Shaping a minibinder against a Streptomycetaceae helix-turn-helix DNA binding domain protein

An exposed strand poses a mixed chemical problem: its backbone offers hydrogen bonds with strict geometry, while the side chains around it range from aromatic to acidic. The target here, a helix-turn-helix DNA binding domain protein from Streptomycetaceae, presents such a site to a 65-residue minibinder. All structures and outcomes below are computed predictions, and none comes from an experiment.

Target sequence: MREDDGPEAGGEEEAEPEICDLCGAVVSDSTEWYALVRDSSAIHAVESKYDGKRMLVGCSREHLEDLVEQYKRRPFVDAELWAGKIARVLRRHPEGVSEEDLARESGLTHEQIQRGVMWQNTEAQRWLEQHSPDEDDSPGGDQ

Starting binder: QEPFNFFEPGRFVNLPRRVMRRLLRLMGIPGVSPDILLDLIRLWLRTGNPEEFERLADYYERRYR

Predicted structure:
């Protein structure tokens, strides 16, 4: 006998509540405030025209204005954006991709690819320096 | 006067959760550009009519899937 789990026909009619990006409160109203800000770390899953933009949600216009002002103070780093576009292409090609196909799929010039890769390498080096075992003054080593 | 453009920085919009959820689903479809989303947002802001909004959203979803 087939169990009746109920159709999901009503599931999307009660959208999950949003959480205010400023204060973390669950937004209980039927409407919410939305804004886009520039964010060089934001890469869209499929459409490159949305890259570099982050959607913010606020429970009030005032909270959203505060968030927008906070984001205006953050630097927009072109090389970070380019690194993210490169990473998206590479995730779609786990076997690898030629530089020509990378340029074509990312929409980046070879110079932009070089700068994006350099940015990513700098970030990886900085991470390694933070997390390296730094024990050159080990007392005596092995005896 | 220039038309409302949510995709310019510093623009705020107040939308029903369902409307925003539909827009977010459309954003996941290749080829659905900001211009298409602006058509939908402007229709909602002008009319507030859920049936008109859903009909136009359905049209775009079928066209680009």
């Amino acid at each position: 006998m087939r169990e009746d789990d109920g159709p999901e026909a009503g599931g999307e009619e009660e959208a999950e509540p949003e959480i205010c990006d400023l204060c973390g409160a669950v937004v209980s109203d039927s409407t919410e405030w939305y804004a886009l800000v520039r964010d060089s770390s934001a890469i869209h899953a499929v459409e490159s025209k949305y890259d570099g933009k982050r959607m913010l949600v606020g429970c009030s216009r005032e909270h959203l204005e505060d968030l927008v002002e906070q984001y205006k103070r953050r630097p927009f780093v072109d090389a970070e954006l380019w690194a993210g576009k490169i990473a998206r292409v590479l995730r779609r090609h786990p076997e690898g991709v030629s530089e020509e196909d990378l340029a074509r799929e990312s929409g980046l010039t070879h110079e932009q690819i070089q700068r994006g890769v350099m940015w990513q390498n700098t970030e990886a080096q900085r991470w390694l320096e933070q997390h390296s075992p730094d024990e050159d003054d080990s007392p005596g080593g092995d005896q | 006067q220039e038309p409302f453009n949510f995709f310019e920085p510093g623009r705020f919009v107040n939308l029903p959760r369902r409307v925003m959820r539909r827009l977010l689903r459309l954003m996941g479809i290749p080829g659905v550009s900001p211009d298409i989303l602006l058509d939908l947002i402007r229709l909602w802001l002008r009319t507030g009519n859920p049936e008109e909004f859903e009909r136009l959203a359905d049209y775009y979803e079928r066209r680009y899937r």

In the starting model, binder V13 and L15 pair with the backbone of target Y34 and E32, and binder R17 forms a salt bridge with that same glutamate. Binder F6 and M20 rest on target Y34 and M55, while binder F7, M27, P34 and L37 gather around target Y50. Each step alters the parent sequence, meaning the best design so far, and is judged against it.

Following F7→L and P34→A, the binder is predicted to bind the target more weakly. In the parent, F7 lies against target L36 and Y50, and P34, in the second helix, meets target K49 and Y50. The variant has no reliable modelled placement. Both replacements are smaller and may leave that tyrosine less covered, though their effects cannot be separated. Neither is kept.

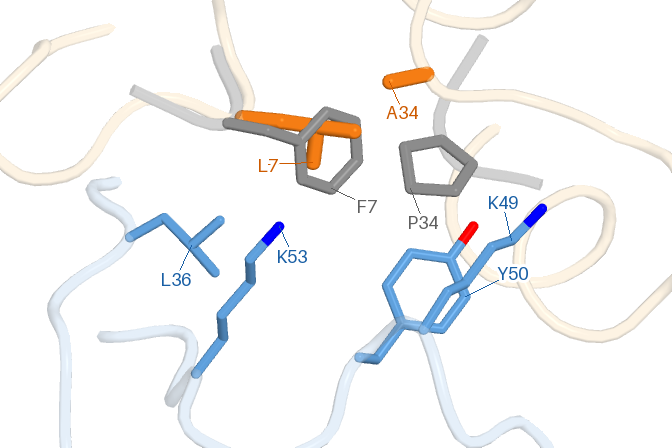
F7→L and P34→A near target L36, K49 and Y50, with old side chains in gray, new ones in orange and target residues in blue. In every panel, a dashed line is a polar contact in that particular model; a bond that most other predictions lack is treated as absent in the text.

In silico, F12→Q should raise affinity for the target greatly. The phenylalanine, in the loop just before the binder's strand, contacts target W33, A35, L64, E65 and V68. Glutamine keeps only L64, and binder V13 stops packing against target Y34. Lost contacts do not explain a gain, though the rigid ring may fit this spot poorly. This variant becomes the parent sequence.

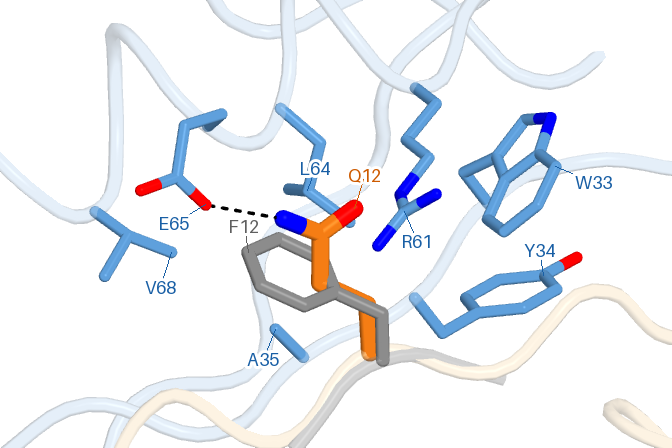
F12→Q among target W33, A35, L64, E65 and V68.

Upon M27→W, the complex is expected to form far less readily. The methionine, in the first helix, leans on target Y50, and with tryptophan the binder cannot be placed with confidence. A broad indole may not fit where a flexible chain does, and M27 stays.

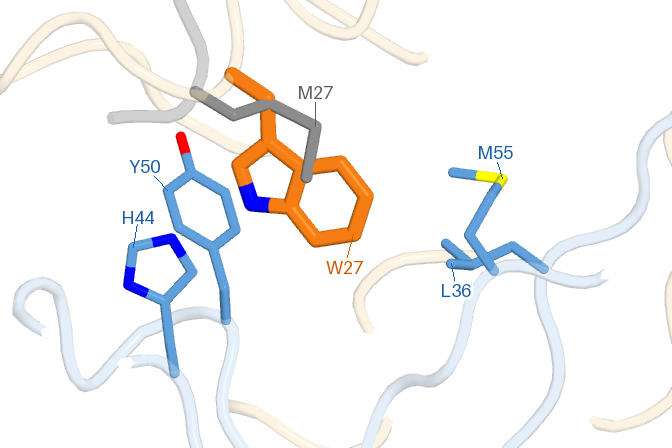
M27→W beside target L36, H44, Y50 and M55.

According to the prediction, the variant with F7→Y and S33→A binds far worse than the parent sequence. F7 sits against target L36 and Y50, while the loop residue S33 only grazes target K49 and Y50. No dependable structure emerges. Burying a new hydroxyl could be costly, as could losing the serine's, and both changes are dropped.

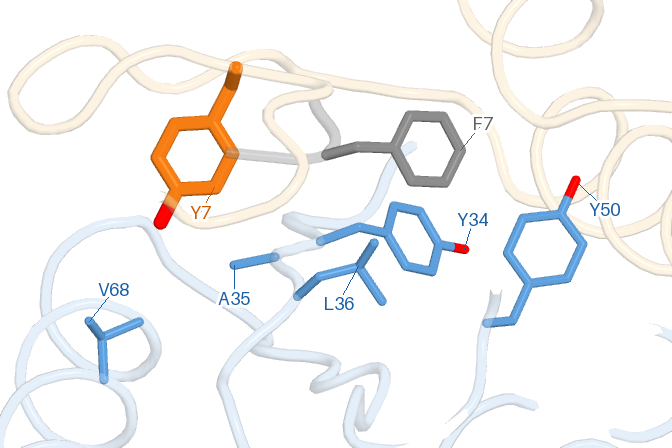
F7→Y, laid onto the earlier design's pose, near target L36 and Y50.

Following Q12→P and M20→R, modelled binding is much weaker. Q12 touches target L64, and M20, in the first helix, covers target Y34 and M55. The new contacts are uncertain, but proline restricts the backbone and arginine brings charge to a nonpolar patch, so either could be responsible. The parent sequence stands.

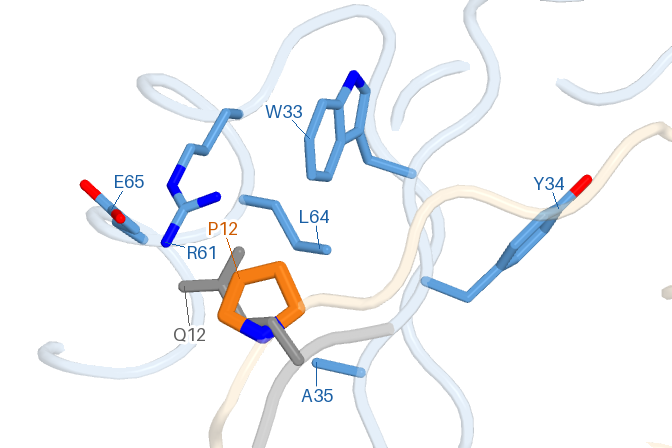
Q12→P near target W33, R61, L64 and E65.

In silico, Q12→L with N14→R should raise affinity. Leucine extends the contact with target L64 to W33, R61 and E65. On the binder's strand, arginine gives up the asparagine's hydrogen bonds to target T31 and the E32 backbone, and lies against T31 and W33. Among other shifts, binder V13 regains its packing on target Y34, while binder F7 leaves target Y50. Leucine plausibly supplies nonpolar contact without a ring's bulk, but the credit belongs to the pair. Both enter the parent sequence.

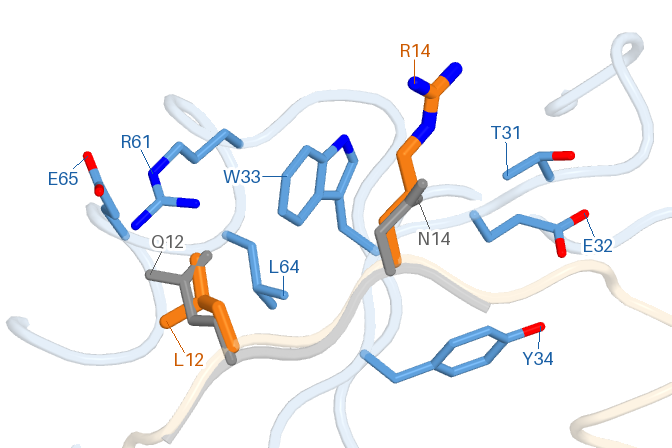
Q12→L and N14→R with target T31, W33, R61, L64 and E65.

Upon P16→I, the complex is predicted to form far less readily. The proline only brushes target S30, T31 and E32, and the variant finds no convincing placement. Such light contact explains little. Proline may instead shape the backbone where the binder's strand meets its first helix, and it is retained.

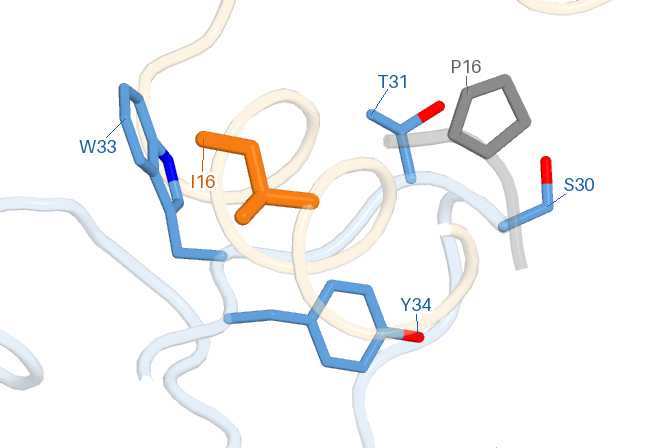
P16→I, laid onto the earlier design's pose, near target S30 and T31.

According to the prediction, the R11→L and L15→I variant binds far worse than the parent sequence. Either side chain at loop position 11 makes only marginal contact with target Y34, A35 and L36. Isoleucine at 15 keeps the backbone bond to target E32 and the packing on Y34. A few contacts are even gained elsewhere, so the interface offers no clear explanation. Neither change is kept.

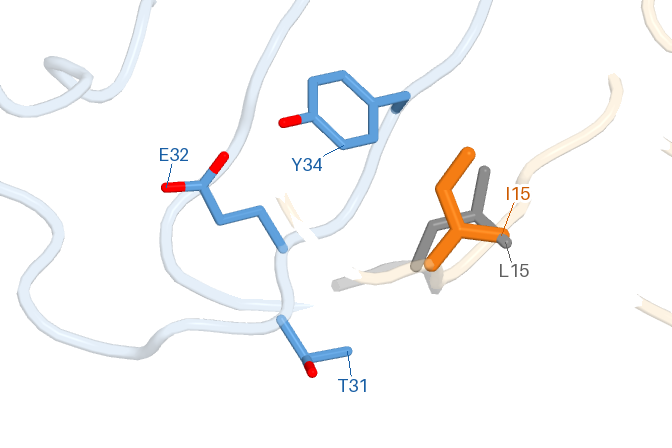
L15→I beside target T31, E32 and Y34.

Following L12→Y and L37→I, the binder is expected to bind more weakly. Tyrosine loses target R61 and reaches A35 and V68, recreating the contacts of the original phenylalanine. Position 37, in the second helix, scarcely meets target Y50 before or after. This fits the idea that a ring at 12 is too bulky, although the step does not isolate it. The parent sequence is unchanged.

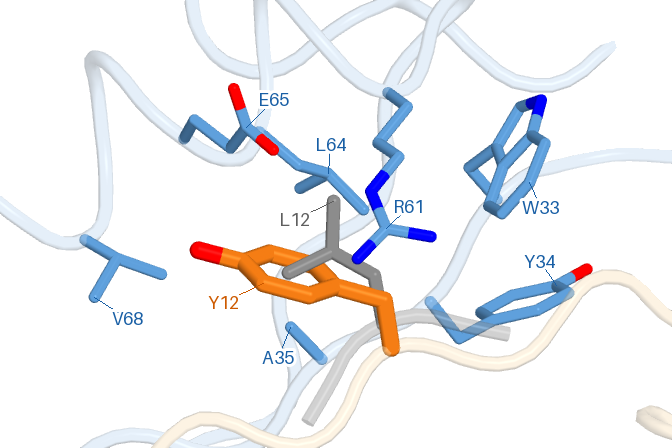
L12→Y among target W33, A35, L64, E65 and V68.

In silico, G10→V with R14→F should lower affinity sharply. The loop glycine makes a backbone hydrogen bond with target L36, and R14 rests on target T31 and W33. The variant's arrangement is unresolved. Glycine allows backbone angles that valine resists, which may matter for that bond, but the phenylalanine could also contribute. Both are discarded.

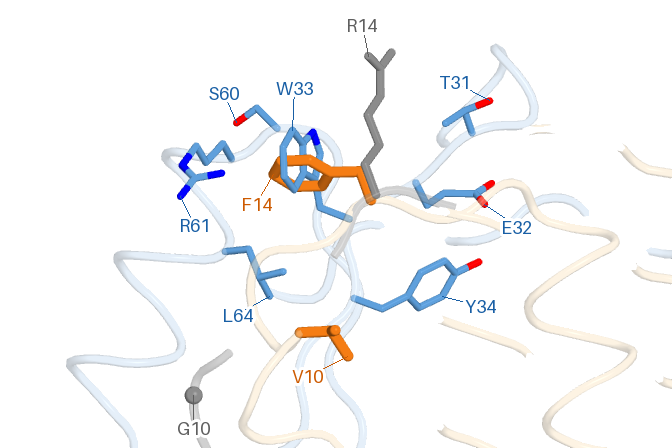
R14→F and G10→V, laid onto the earlier design's pose, with target T31, W33 and L64.

Upon G10→W and M27→N, the modelled complex forms far less readily. The changes affect the backbone link to target L36 and the packing against target Y50, and no trustworthy structure results. Tryptophan may crowd the loop, while the short, polar asparagine may replace methionine poorly. Neither is carried forward.

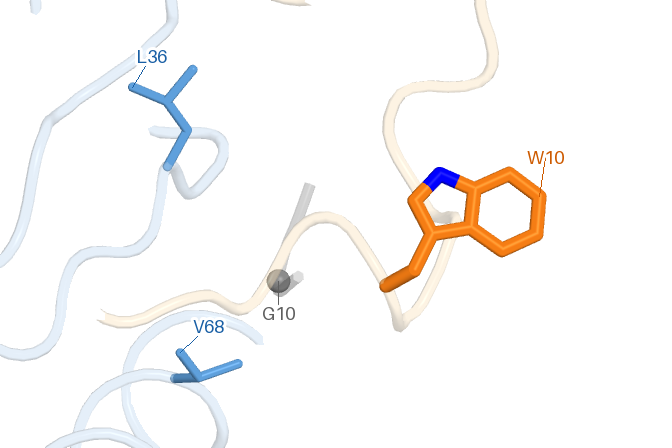
G10→W, laid onto the earlier design's pose, near target L36 and V68.

According to the prediction, the P9→I variant binds about as well as the parent sequence. The loop proline touches target R38, whereas isoleucine also reaches L36, V37 and K53. The added contact may be offset by a looser loop, and P9 remains.

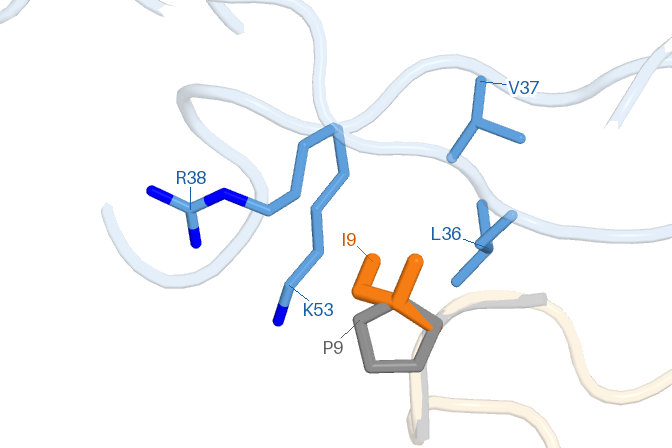
P9→I against target L36, V37, R38 and K53.

Following L15→F, predicted binding is weaker. Phenylalanine preserves the strand's backbone bond to target E32 and its packing on Y34. Binder F7 regains target Y50, and binder R17 loses target E18. These shifts give no clear cause, though leucine's shape may suit the space better. L15 stays.

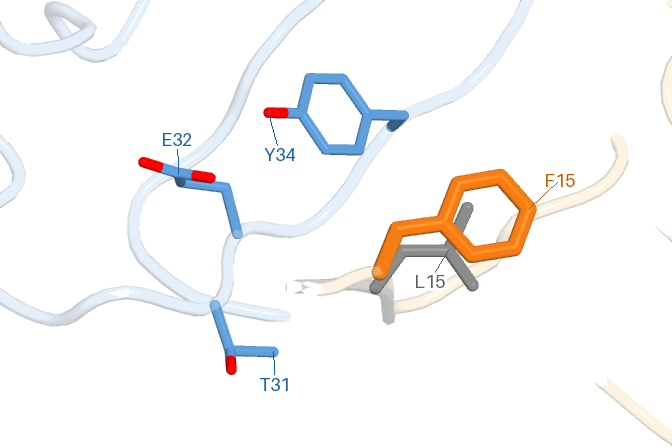
L15→F beside target T31, E32 and Y34.

In silico, R14→V with L15→I should lower affinity greatly. The parent residues contact target T31 through Y34, and the variant cannot be reliably positioned. Side chains branched near the backbone usually suit strands, yet may pack awkwardly here. L15→I has now appeared in two large losses, which casts suspicion on it without isolating it. The parent sequence holds.

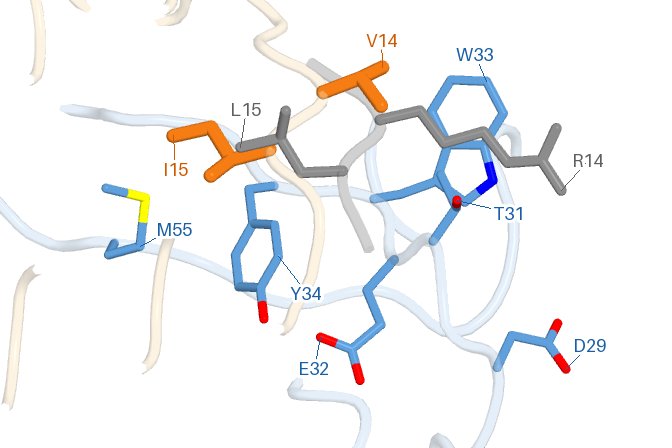
R14→V and L15→I along target T31, E32, W33 and Y34.

Upon R14→E and L37→I, the complex is predicted to form more readily. Glutamate keeps the packing on target T31 and W33 and restores a hydrogen bond to T31, while position 37 still only skims target Y50. Binder F7 gains target Y50 and K53, binder P16 gains target T31, and binder R17 loses its packing on target S30. The hydrogen bond is a plausible cause, though isoleucine may help indirectly. Both changes join the parent sequence.

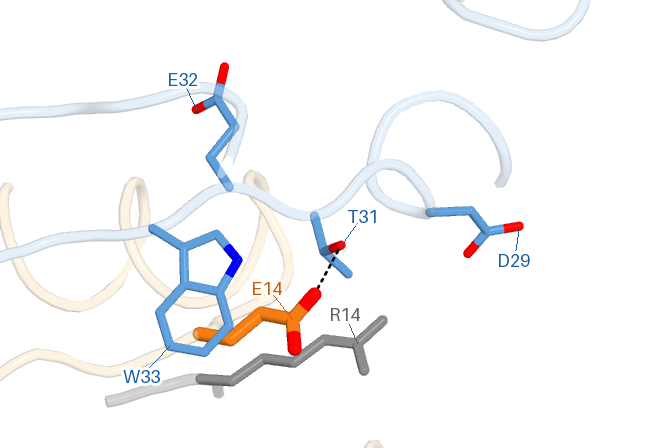
R14→E near target D29, T31, E32 and W33.

According to the prediction, the G10→Y and S33→W variant binds far worse than the parent sequence. Both original loop residues take part in backbone hydrogen bonds, G10 with target L36 and S33 with target Y50. No credible placement is found, perhaps because large rings disrupt these close approaches. Neither is adopted.

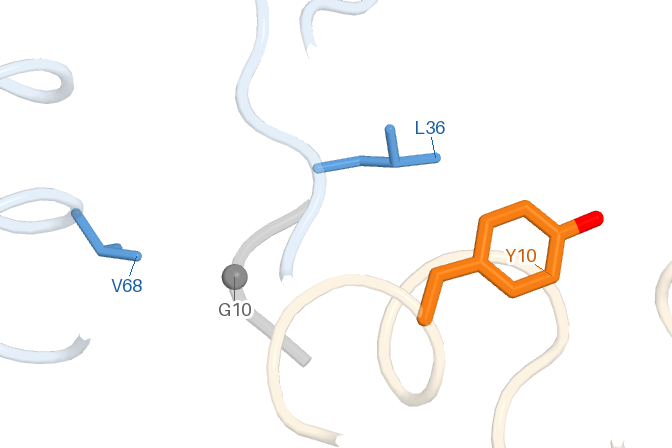
G10→Y, laid onto the earlier design's pose, near target L36 and V68.

The best design overall carries F12→L, N14→E and L37→I, and is predicted to bind far better than the start.

Final binder: QEPFNFFEPGRLVELPRRVMRRLLRLMGIPGVSPDIILDLIRLWLRTGNPEEFERLADYYERRYR

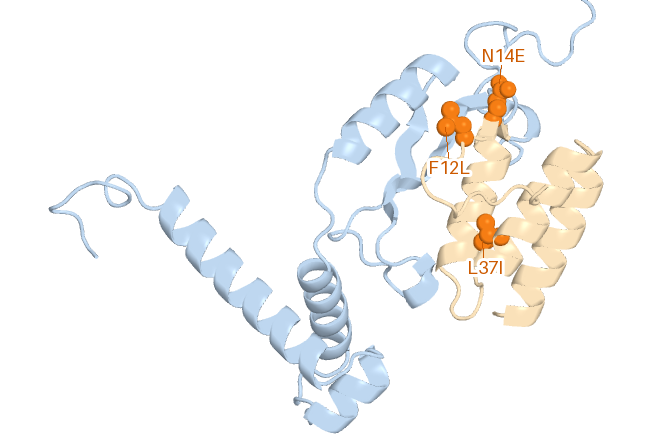
The final complex, with the target in pale blue, the binder in pale orange and side chains that differ from the start as orange spheres.

For this target, the predictions favor backbone pairing from binder G10, V13, L15 and R17 to target L36, Y34, E32 and S30, supported by salt bridges from binder R17 and R18 to target E32 and D29. Nonpolar side chains complete the interface, with binder F6 and M20 on target Y34 and M55, and binder F7, M27 and P34 around target Y50.

On the binder, they favor leucine at 12 and 15, a polar residue such as glutamate at 14, proline at 16 and methionine at 27, while position 9 tolerates isoleucine. They disfavor aromatic rings at 12, 15 and 27. Replacing G10 or putting a hydrophobic residue at 14 also looks risky, though that evidence comes only from paired changes. Extra contacts alone are a poor guide to predicted affinity here, where side-chain shape appears to matter more.